# Design review: a minibinder for an Aquimarina DUF2283 domain-containing protein

Target sequence: MTLYNYTVKDESKDAIVESGVGELFDLETVIPIEILSILELYEDEEGVITIKVRAGDFSYDINKIRSISA

Starting binder, 90 residues: SRRLRELNDRSFELLDRLIALAKAEGLDVPEFKKFGDGDSPDSYAAGVIAVRAYAKQVLAKLGDKLSPEIREVIREILETSEEFKKEAAQ

Here is the predicted structure of the unmutated complex.
Amino acid sequence: MTLYNYTVKDESKDAIVESGVGELFDLETVIPIEILSILELYEDEEGVITIKVRAGDFSYDINKIRSISA
Amino acid sequence: SRRLRELNDRSFELLDRLIALAKAEGLDVPEFKKFGDGDSPDSYAAGVIAVRAYAKQVLAKLGDKLSPEIREVIREILETSEEFKKEAAQ
Repeated sequence: MTLYNYTVKDESKDAIVESGVGELFDLETVIPIEILSILELYEDEEGVITIKVRAGDFSYDINKIRSISA
Repeated sequence: SRRLRELNDRSFELLDRLIALAKAEGLDVPEFKKFGDGDSPDSYAAGVIAVRAYAKQVLAKLGDKLSPEIREVIREILETSEEFKKEAAQ
């Protein structure tokens, strides 16, 4: 099970309107129906995965959460 | 994890077909950008979910403008994501 954090920013208000942590498939349930423009998927050489979505006035930033140990 | 990679590959094949059909029909679809090429279950999950999210955006933006062919591709994308979820849960 891989945990991701997410933030949703309403760019028209310049404000974060939602944030949280979840499993990848659970995160998609918070996406508004009217999503439009660009989806970016990238993974760096260390395996850090980021998904960024821009739809109208909303920006989504979804990042893998690393476990904190010792 | 071979099955998870196959489902990820299918998702991107369907994405390419969706975009090709949309362009052939003169539809203005959102951009899809991919950077990097991971080969892990996390990479496959991210890919499947990204393609699923893209397909949902196309459906929400274009709705009734979508031809039956494009709607079928979107259905297959969503179905592939559900199969991925089942396989990943095992």

The site combines a target strand, Ser37 to Glu43, with a hydrophobic surface that includes target Leu24, Phe25, Ile33 and Ile49. Binder residues 31 to 35 pair with the strand through backbone hydrogen bonds, while the binder's second helix lies across the hydrophobic surface. All structures and binding effects here come from computation, and none has been measured.

Each mutant is compared with the parent sequence, the best design up to that point. Target residues are labelled as such, and all others belong to the binder.

## The paired strand and its neighbors

The first mutant combines Phe12 to Ile, Glu31 to Arg and Phe35 to Val. Phe12 grazes target Leu41, while Glu31 and Phe35 pair with the strand beside target Ile38 and Tyr42. Our calculations indicate that the set disfavors complex formation. No reliable pose emerges to show why, and the parent sequence stays.

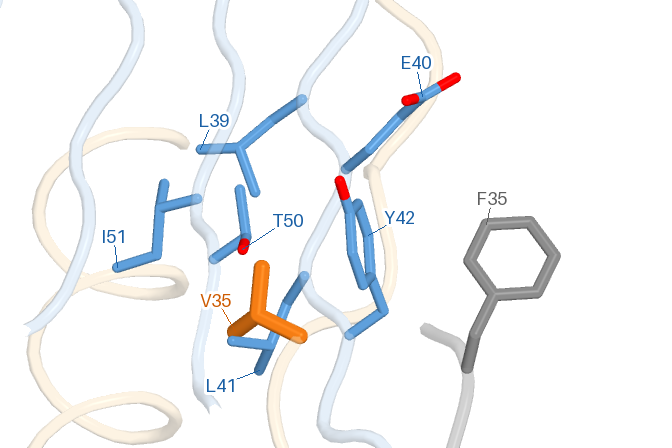
Phe35 to Val, laid onto the parent pose near target Glu40 and Tyr42, with the old side chain gray, the new one orange and target residues blue. These views use one predicted model apiece and draw its polar contacts as dashes; some don't hold up in repeat predictions, and the text doesn't count them.

Phe35 to Gly removes the ring beside target Tyr42, and Gln57 to Phe replaces a residue that skims target Ile35. The pair is likely a wash and is not kept. Gly35 retains the backbone bonds, and Phe57 meets target Ile33 and Leu36, so gained packing may offset lost packing.

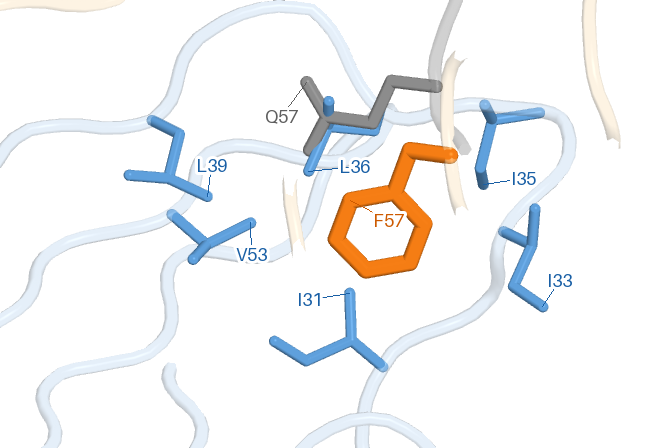
Gln57 to Phe near target Ile33, Ile35 and Leu36.

Glu31 to Asp and Lys33 to Val alter strand residues that rest against target Ile38 and Glu40. Upon these substitutions, the complex is predicted to form less readily. The model finds no dependable pose, though aspartate's low strand propensity may contribute.

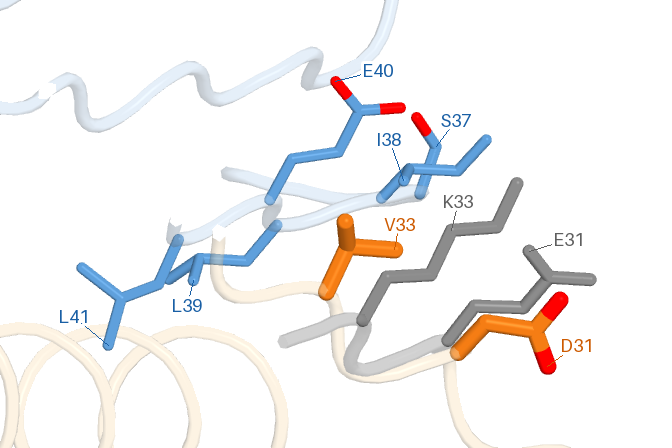
Lys33 to Val and Glu31 to Asp, laid onto the parent pose along target Ser37 to Leu41.

Phe35 to Asp and Lys85 to Leu change the partners of target Tyr42 and Phe25, respectively. This variant is one to drop, as it is expected to bind worse. Its placement is uncertain, so repulsion between Asp35 and target Glu40 is only a possible cause.

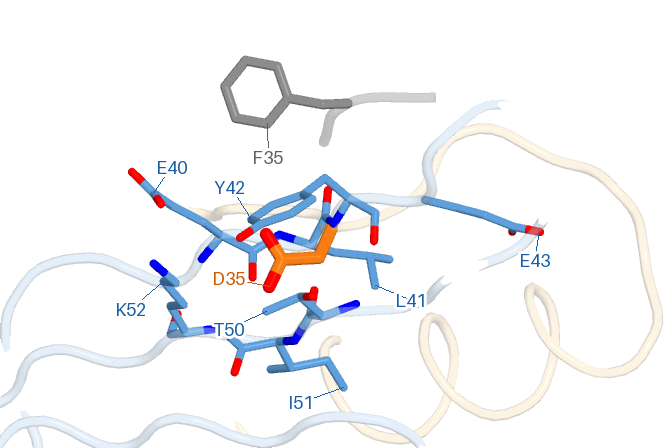
Phe35 to Asp, laid onto the parent pose near target Glu40, Tyr42 and Glu43.

## The second helix and the loop after the strand

Phe35 to Arg, beside target Tyr42, comes with Ile49 to Phe, against target Leu24 and Phe25. In silico, the pair should raise affinity greatly, and it enters the parent sequence. Arg35 adds a salt bridge to target Glu40, while Phe49 extends to target Glu28, Ile51 and Ile62. Charge pairing and fuller hydrophobic burial could both help.

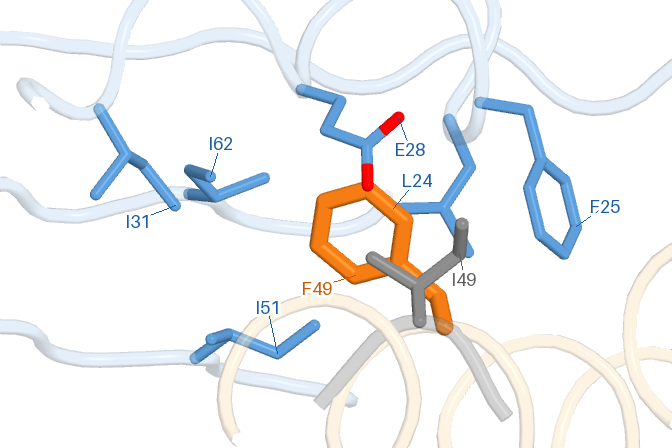
Ile49 to Phe among target Leu24, Phe25, Ile51 and Ile62.

Arg35 to Tyr replaces the salt-bridge partner of target Glu40, and Ala60 to Leu enlarges a residue touching target Ile33. Our calculations indicate that the pair disfavors complex formation. Tyr35 lies against target Glu40 and Tyr42, Leu60 finds no new partner, and Ala50 leaves target Leu41. Either the missing charge or the extra bulk could be responsible.

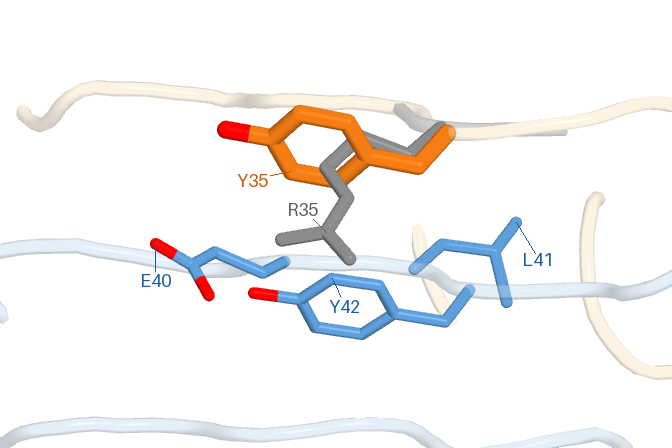
Arg35 to Tyr beside target Glu40 and Tyr42.

Lys34 to Leu and Lys85 to Leu replace lysines that contact target Leu41 and Phe25. This is likely a large setback, and no credible pose results. Both mutants carrying Leu85 fare poorly, perhaps because positive charge suits this acidic target, but neither isolates the substitution.

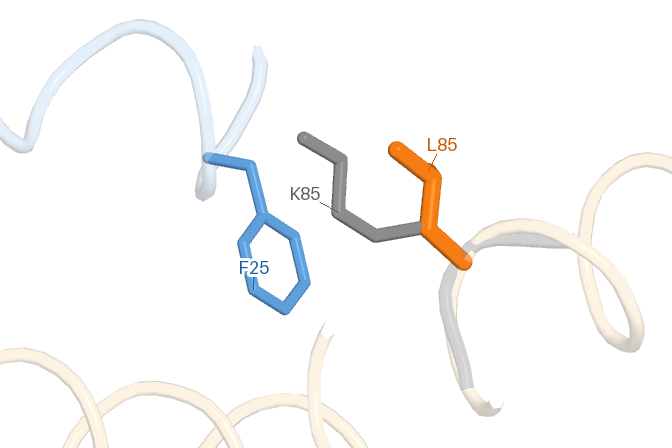
Lys85 to Leu, laid onto the parent pose beside target Phe25.

Pro30 to Val changes a contact with target Leu36 and Ser37, and Gly38 to Arg adds a side chain near target Glu43. Upon these substitutions, the modelled complex forms about as readily, so neither is kept. Arg38 reaches target Glu43, Gly47 and the backbone of target Glu45, but Glu31 loses its strand pairing, which may cancel the gain.

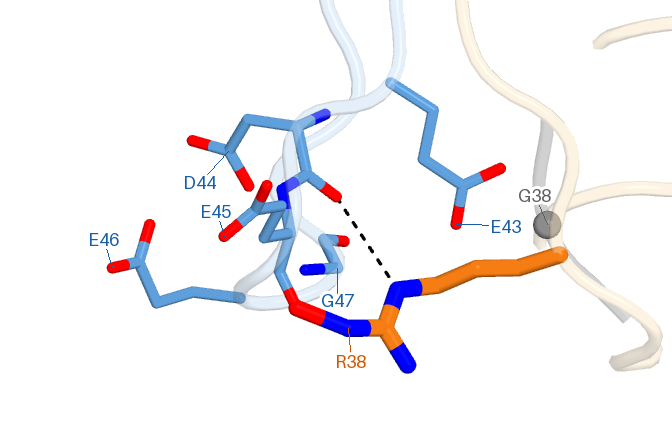
Gly38 to Arg beside target Glu43 to Gly47.

Arg35 to Leu removes the charge facing target Glu40, and Ala53 to Leu lengthens a residue just within reach of target Leu39. This variant is a keeper, predicted to bind far better, and becomes the parent sequence. Leu35 holds the backbone bonds and target Tyr42, while Leu53 settles among target Glu28, Ile31, Ile33 and Leu39. Filling that space plausibly outweighs the lost salt bridge, although the substitutions are not tested apart.

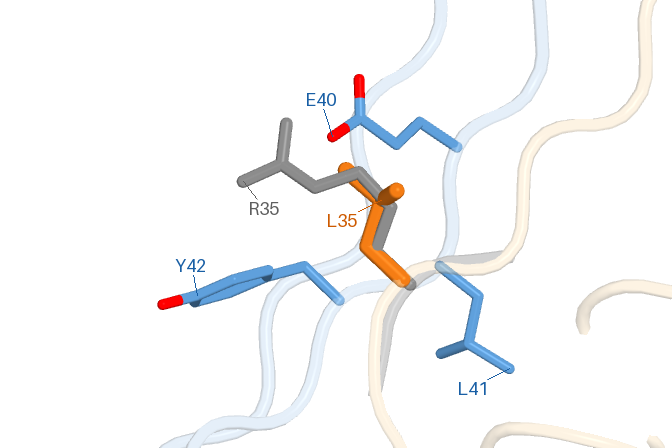
Arg35 to Leu beside target Glu40, Leu41 and Tyr42.

Next come Lys33 to Tyr, Ala46 to Ile and Gly47 to Val. Lys33 pairs with target Leu39 and Leu41, and both small helix residues lightly brush the latter. In silico, the set should lower affinity sharply. Ile46 presses on target Tyr4, Leu24, Leu41, Ile49 and Ile51, but Val47 has no stable partner and Tyr33 loses the backbone bonds. Bulk under the helix may pry the strands apart.

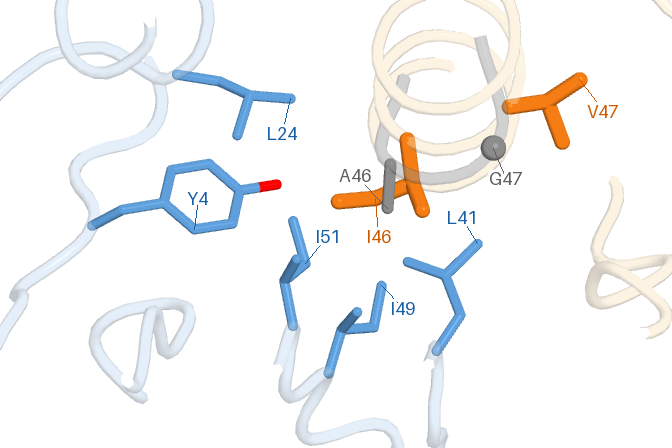
Ala46 to Ile and Gly47 to Val near target Tyr4, Leu41 and Ile49.

Asp37 to Met, Arg52 to Met and Gln57 to Ala replace polar residues. Asp37 grazes target Glu43, Arg52 touches target Phe25 and bridges to target Glu28, and Gln57 bonds to the backbone of target Glu34 and Leu36. Our calculations indicate that the set favors complex formation, and it is carried forward. Met37 lies along target Leu41, Tyr42 and Glu43, Met52 keeps target Phe25, and Ala57 keeps target Ile33 and Leu36. New packing and the removal of an acid near target Glu43 may outweigh the lost polar bonds.

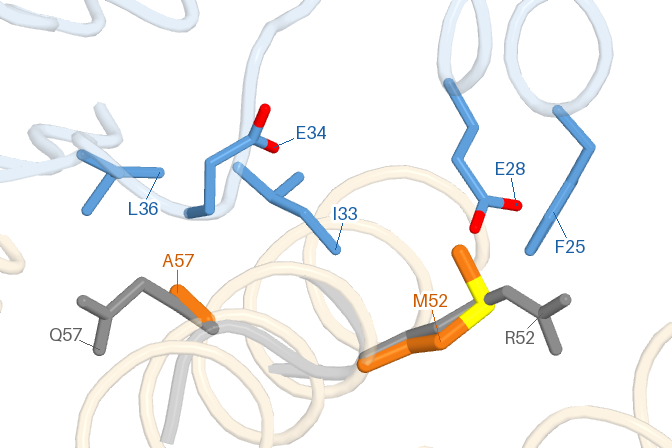
Gln57 to Ala and Arg52 to Met near target Phe25, Glu28, Ile33 and Leu36.

## Around target Leu41 and Tyr42

Lys34 to Arg and Leu35 to Gln alter a faint contact with target Leu41 and a firmer one with target Tyr42. The pair is likely a wash, leaving the parent sequence unchanged. Arg34 stays peripheral, and Gln35 gives up target Tyr42 while keeping its backbone bond, suggesting that this side-chain contact is dispensable.

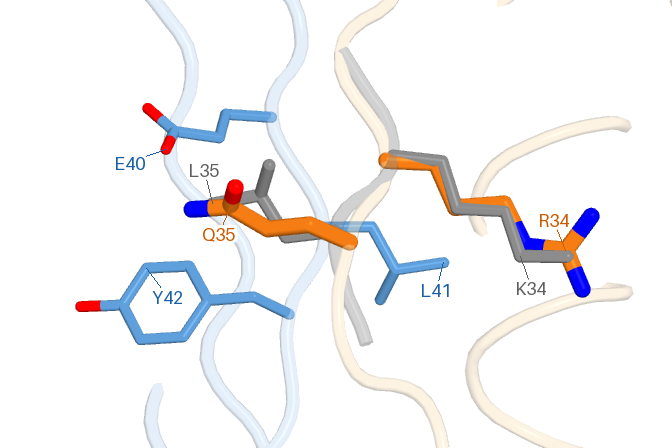
Leu35 to Gln and Lys34 to Arg along target Glu40 to Tyr42.

Lys34 to Glu, Met37 to Tyr and Ala57 to Leu change residues that respectively skim target Leu41, cover target Leu41 to Glu43, and meet target Ile33 and Leu36. Upon these substitutions, the complex is predicted to form far less readily. Tyr37 keeps only target Leu41, Leu57 keeps only target Leu36, and Glu31 loses its bond to target Ser37. Larger side chains may shift the binder, and the added negative charge may also hurt.

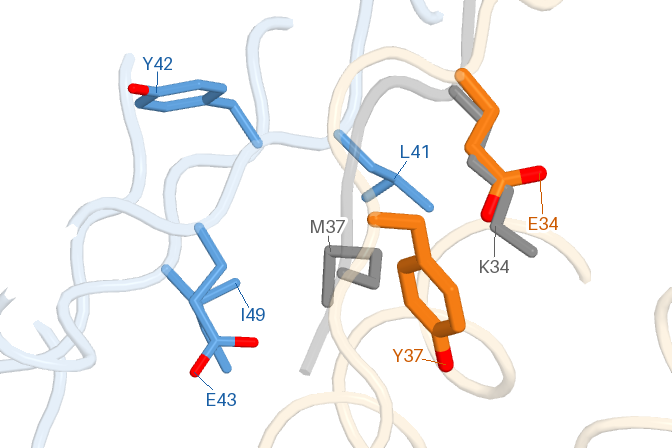
Met37 to Tyr and Lys34 to Glu near target Leu41, Tyr42 and Glu43.

Leu35 to Glu, beside target Tyr42, joins Ser43 to Leu and Ala57 to Ile. Ser43 hydrogen-bonds to target Glu43, and Ala57 meets target Ile33 and Leu36. This variant is one to drop, with much weaker predicted binding. Ile57 keeps those partners, but Glu35 sits close to the like charge of target Glu40, and Leu43 trades its hydrogen bond for contact with target Leu41 and Ile49. Repulsion and the lost bond are both plausible causes.

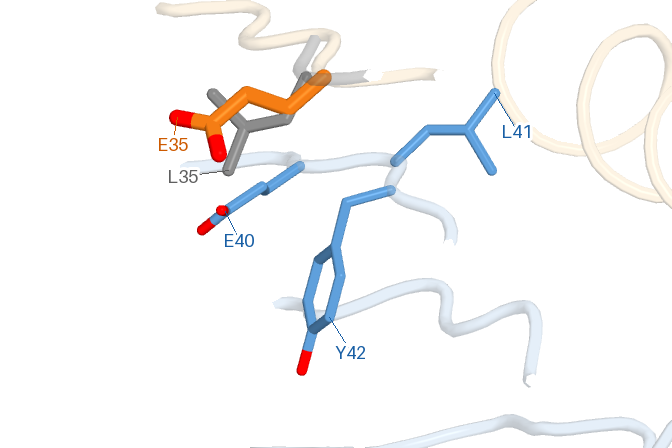
Leu35 to Glu beside target Glu40 and Tyr42.

Met37 to Val shortens the residue spanning target Leu41 to Glu43, Tyr44 to Ile changes one with no lasting target contact, and Ala50 to Ile enlarges one touching target Leu39. In silico, the set should lower affinity. Ile50 spreads across target Leu39 to Leu41, but Val37 hardly reaches the target, Ile44 stays clear of it, and Phe32 loses target Leu39. Lost loop packing or crowding at position 50 may explain the result.

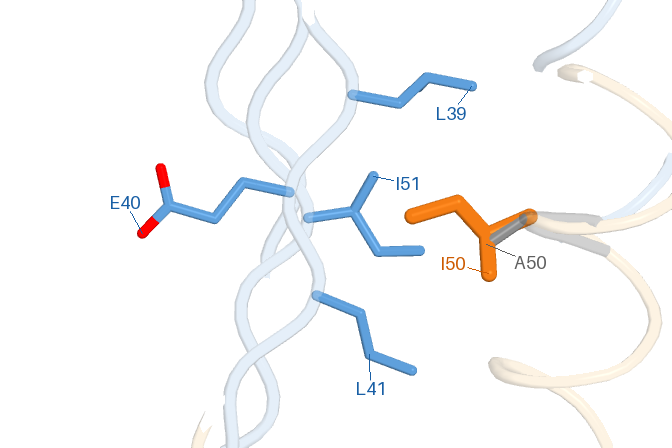
Ala50 to Ile near target Leu39, Leu41 and Ile51.

## Side chains along target Ile38 and Glu40

Lys33 to His and Leu35 to Trp change the neighbors of target Glu40 and Tyr42, and Gly38 to Asn alters a residue whose backbone bonds to target Glu43. Our calculations indicate that the set is neutral toward complex formation. His33 preserves the pairing, Trp35 adds target Glu40, and Asn38 bonds further to target Glu43. Gly36 loses its own bond there, possibly evening the balance.

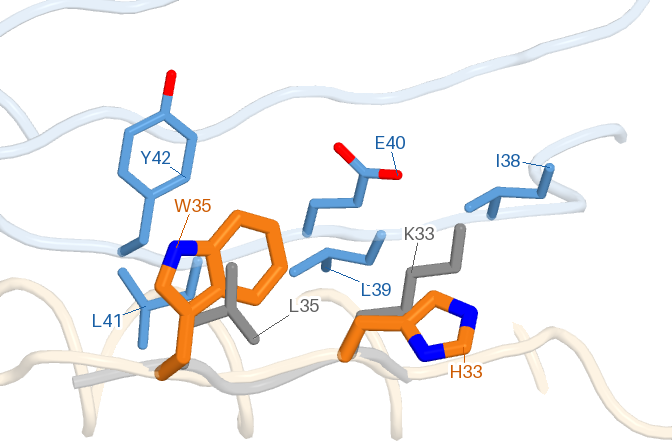
Lys33 to His and Leu35 to Trp along target Ile38 to Tyr42.

Glu31 to Ile and Leu35 to Tyr replace the side chains against target Ile38 and Tyr42. The pair is likely a wash. Tyr35 adds contact with target Glu40, and Ile31 reproduces the glutamate's contacts, suggesting that position 31 works mainly through its backbone.

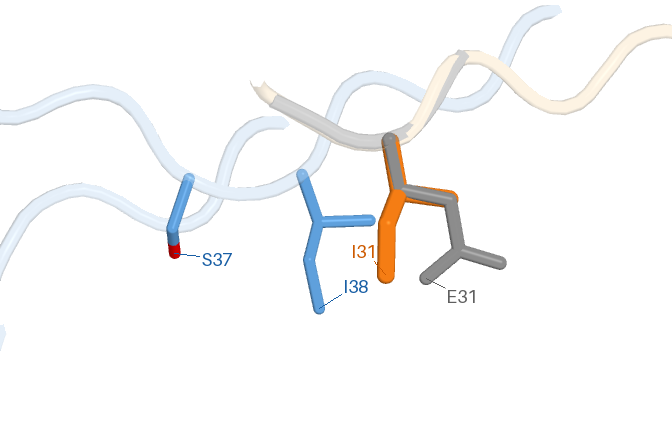
Glu31 to Ile beside target Ser37 and Ile38.

Glu31 to Ser and Leu35 to Tyr revisit those contacts, together with Lys34 to Ile at the fringe of target Leu41. Upon these substitutions, the modelled complex forms about as readily. Ser31 keeps the pairing, Ile34 rests on target Leu41, and Tyr35 hydrogen-bonds to target Glu40. Helix contacts lost at target Leu39 and Ile33 may offset these gains.

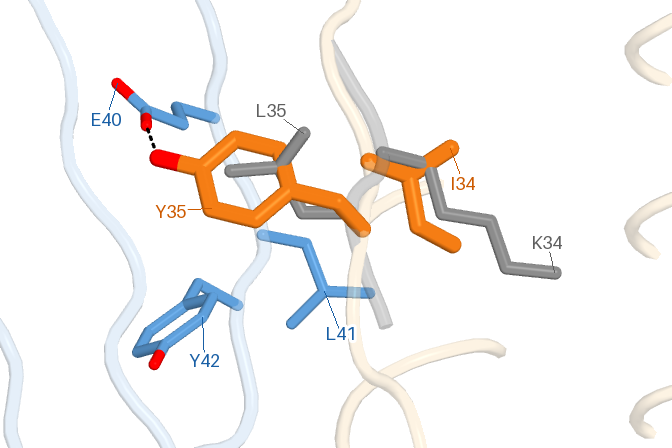
Leu35 to Tyr and Lys34 to Ile along target Glu40 to Tyr42.

Lys33 to Arg and Ala50 to Val enlarge residues touching target Glu40 and Leu39. This variant brings no predicted gain or loss, and the parent sequence stands. Arg33 forms a salt bridge with target Glu40, and Val50 adds target Leu41 and Ile51. The contacts do not explain why nothing is gained.

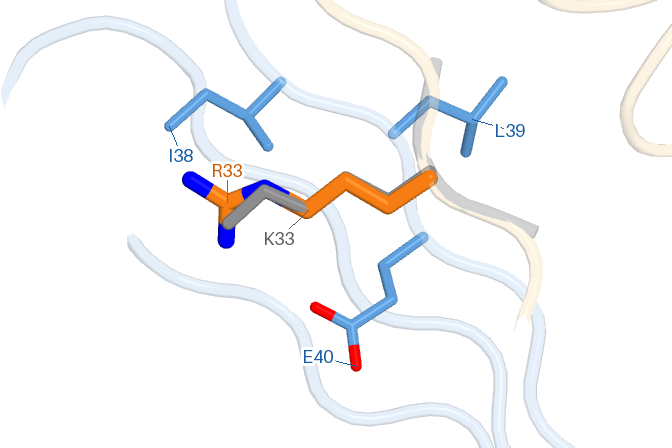
Lys33 to Arg near target Ile38, Leu39 and Glu40.

## The whole interface

The best design differs from the start by Phe35 to Leu, Asp37 to Met, Ile49 to Phe, Arg52 to Met, Ala53 to Leu and Gln57 to Ala. It is predicted to bind far better, with a confidently modelled interface.

Its sequence: SRRLRELNDRSFELLDRLIALAKAEGLDVPEFKKLGMGDSPDSYAAGVFAVMLYAKAVLAKLGDKLSPEIREVIREILETSEEFKKEAAQ

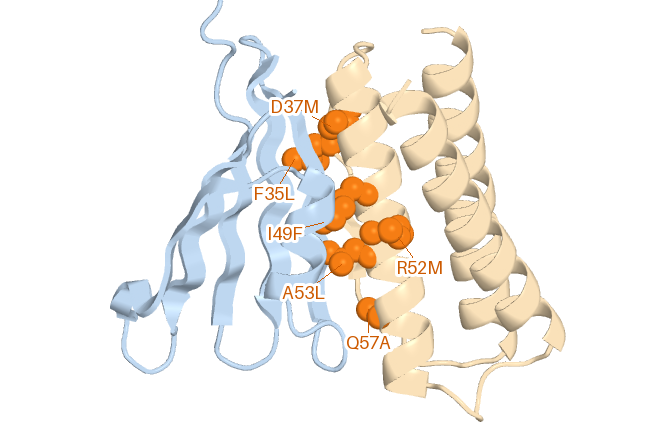
The final complex, with the target pale blue, the binder pale orange and side chains that differ from the start as orange spheres.

The predictions favor intact backbone pairing between binder residues 31 to 36 and target Ser37 to Glu43. Side chains there have latitude: position 31 tolerates Glu, Ile or Ser, position 33 takes Lys, Arg or His, and position 35 accepts many non-acidic residues. Hydrophobic coverage comes from Phe49 against target Leu24, Phe25 and Ile51, Leu53 among target Ile31, Ile33 and Leu39, and the flexible Met37 along target Leu41 to Glu43. Around these, Asp42, Ser43 and Lys56 keep polar links to target Lys64, Glu43 and Glu28, respectively.

The predictions disfavor mutants with acids at 34 or 35, Asp or Arg at 31, Val or Tyr at 33 or 37, Leu at 43 or 85, branched bulk at 46 and 47, or Leu or Ile at 57. Each of these appears only alongside other substitutions, so the individual warnings are tentative. Overall, the predictions favor filling the hydrophobic surface under the second helix only as far as the strand pairing allows.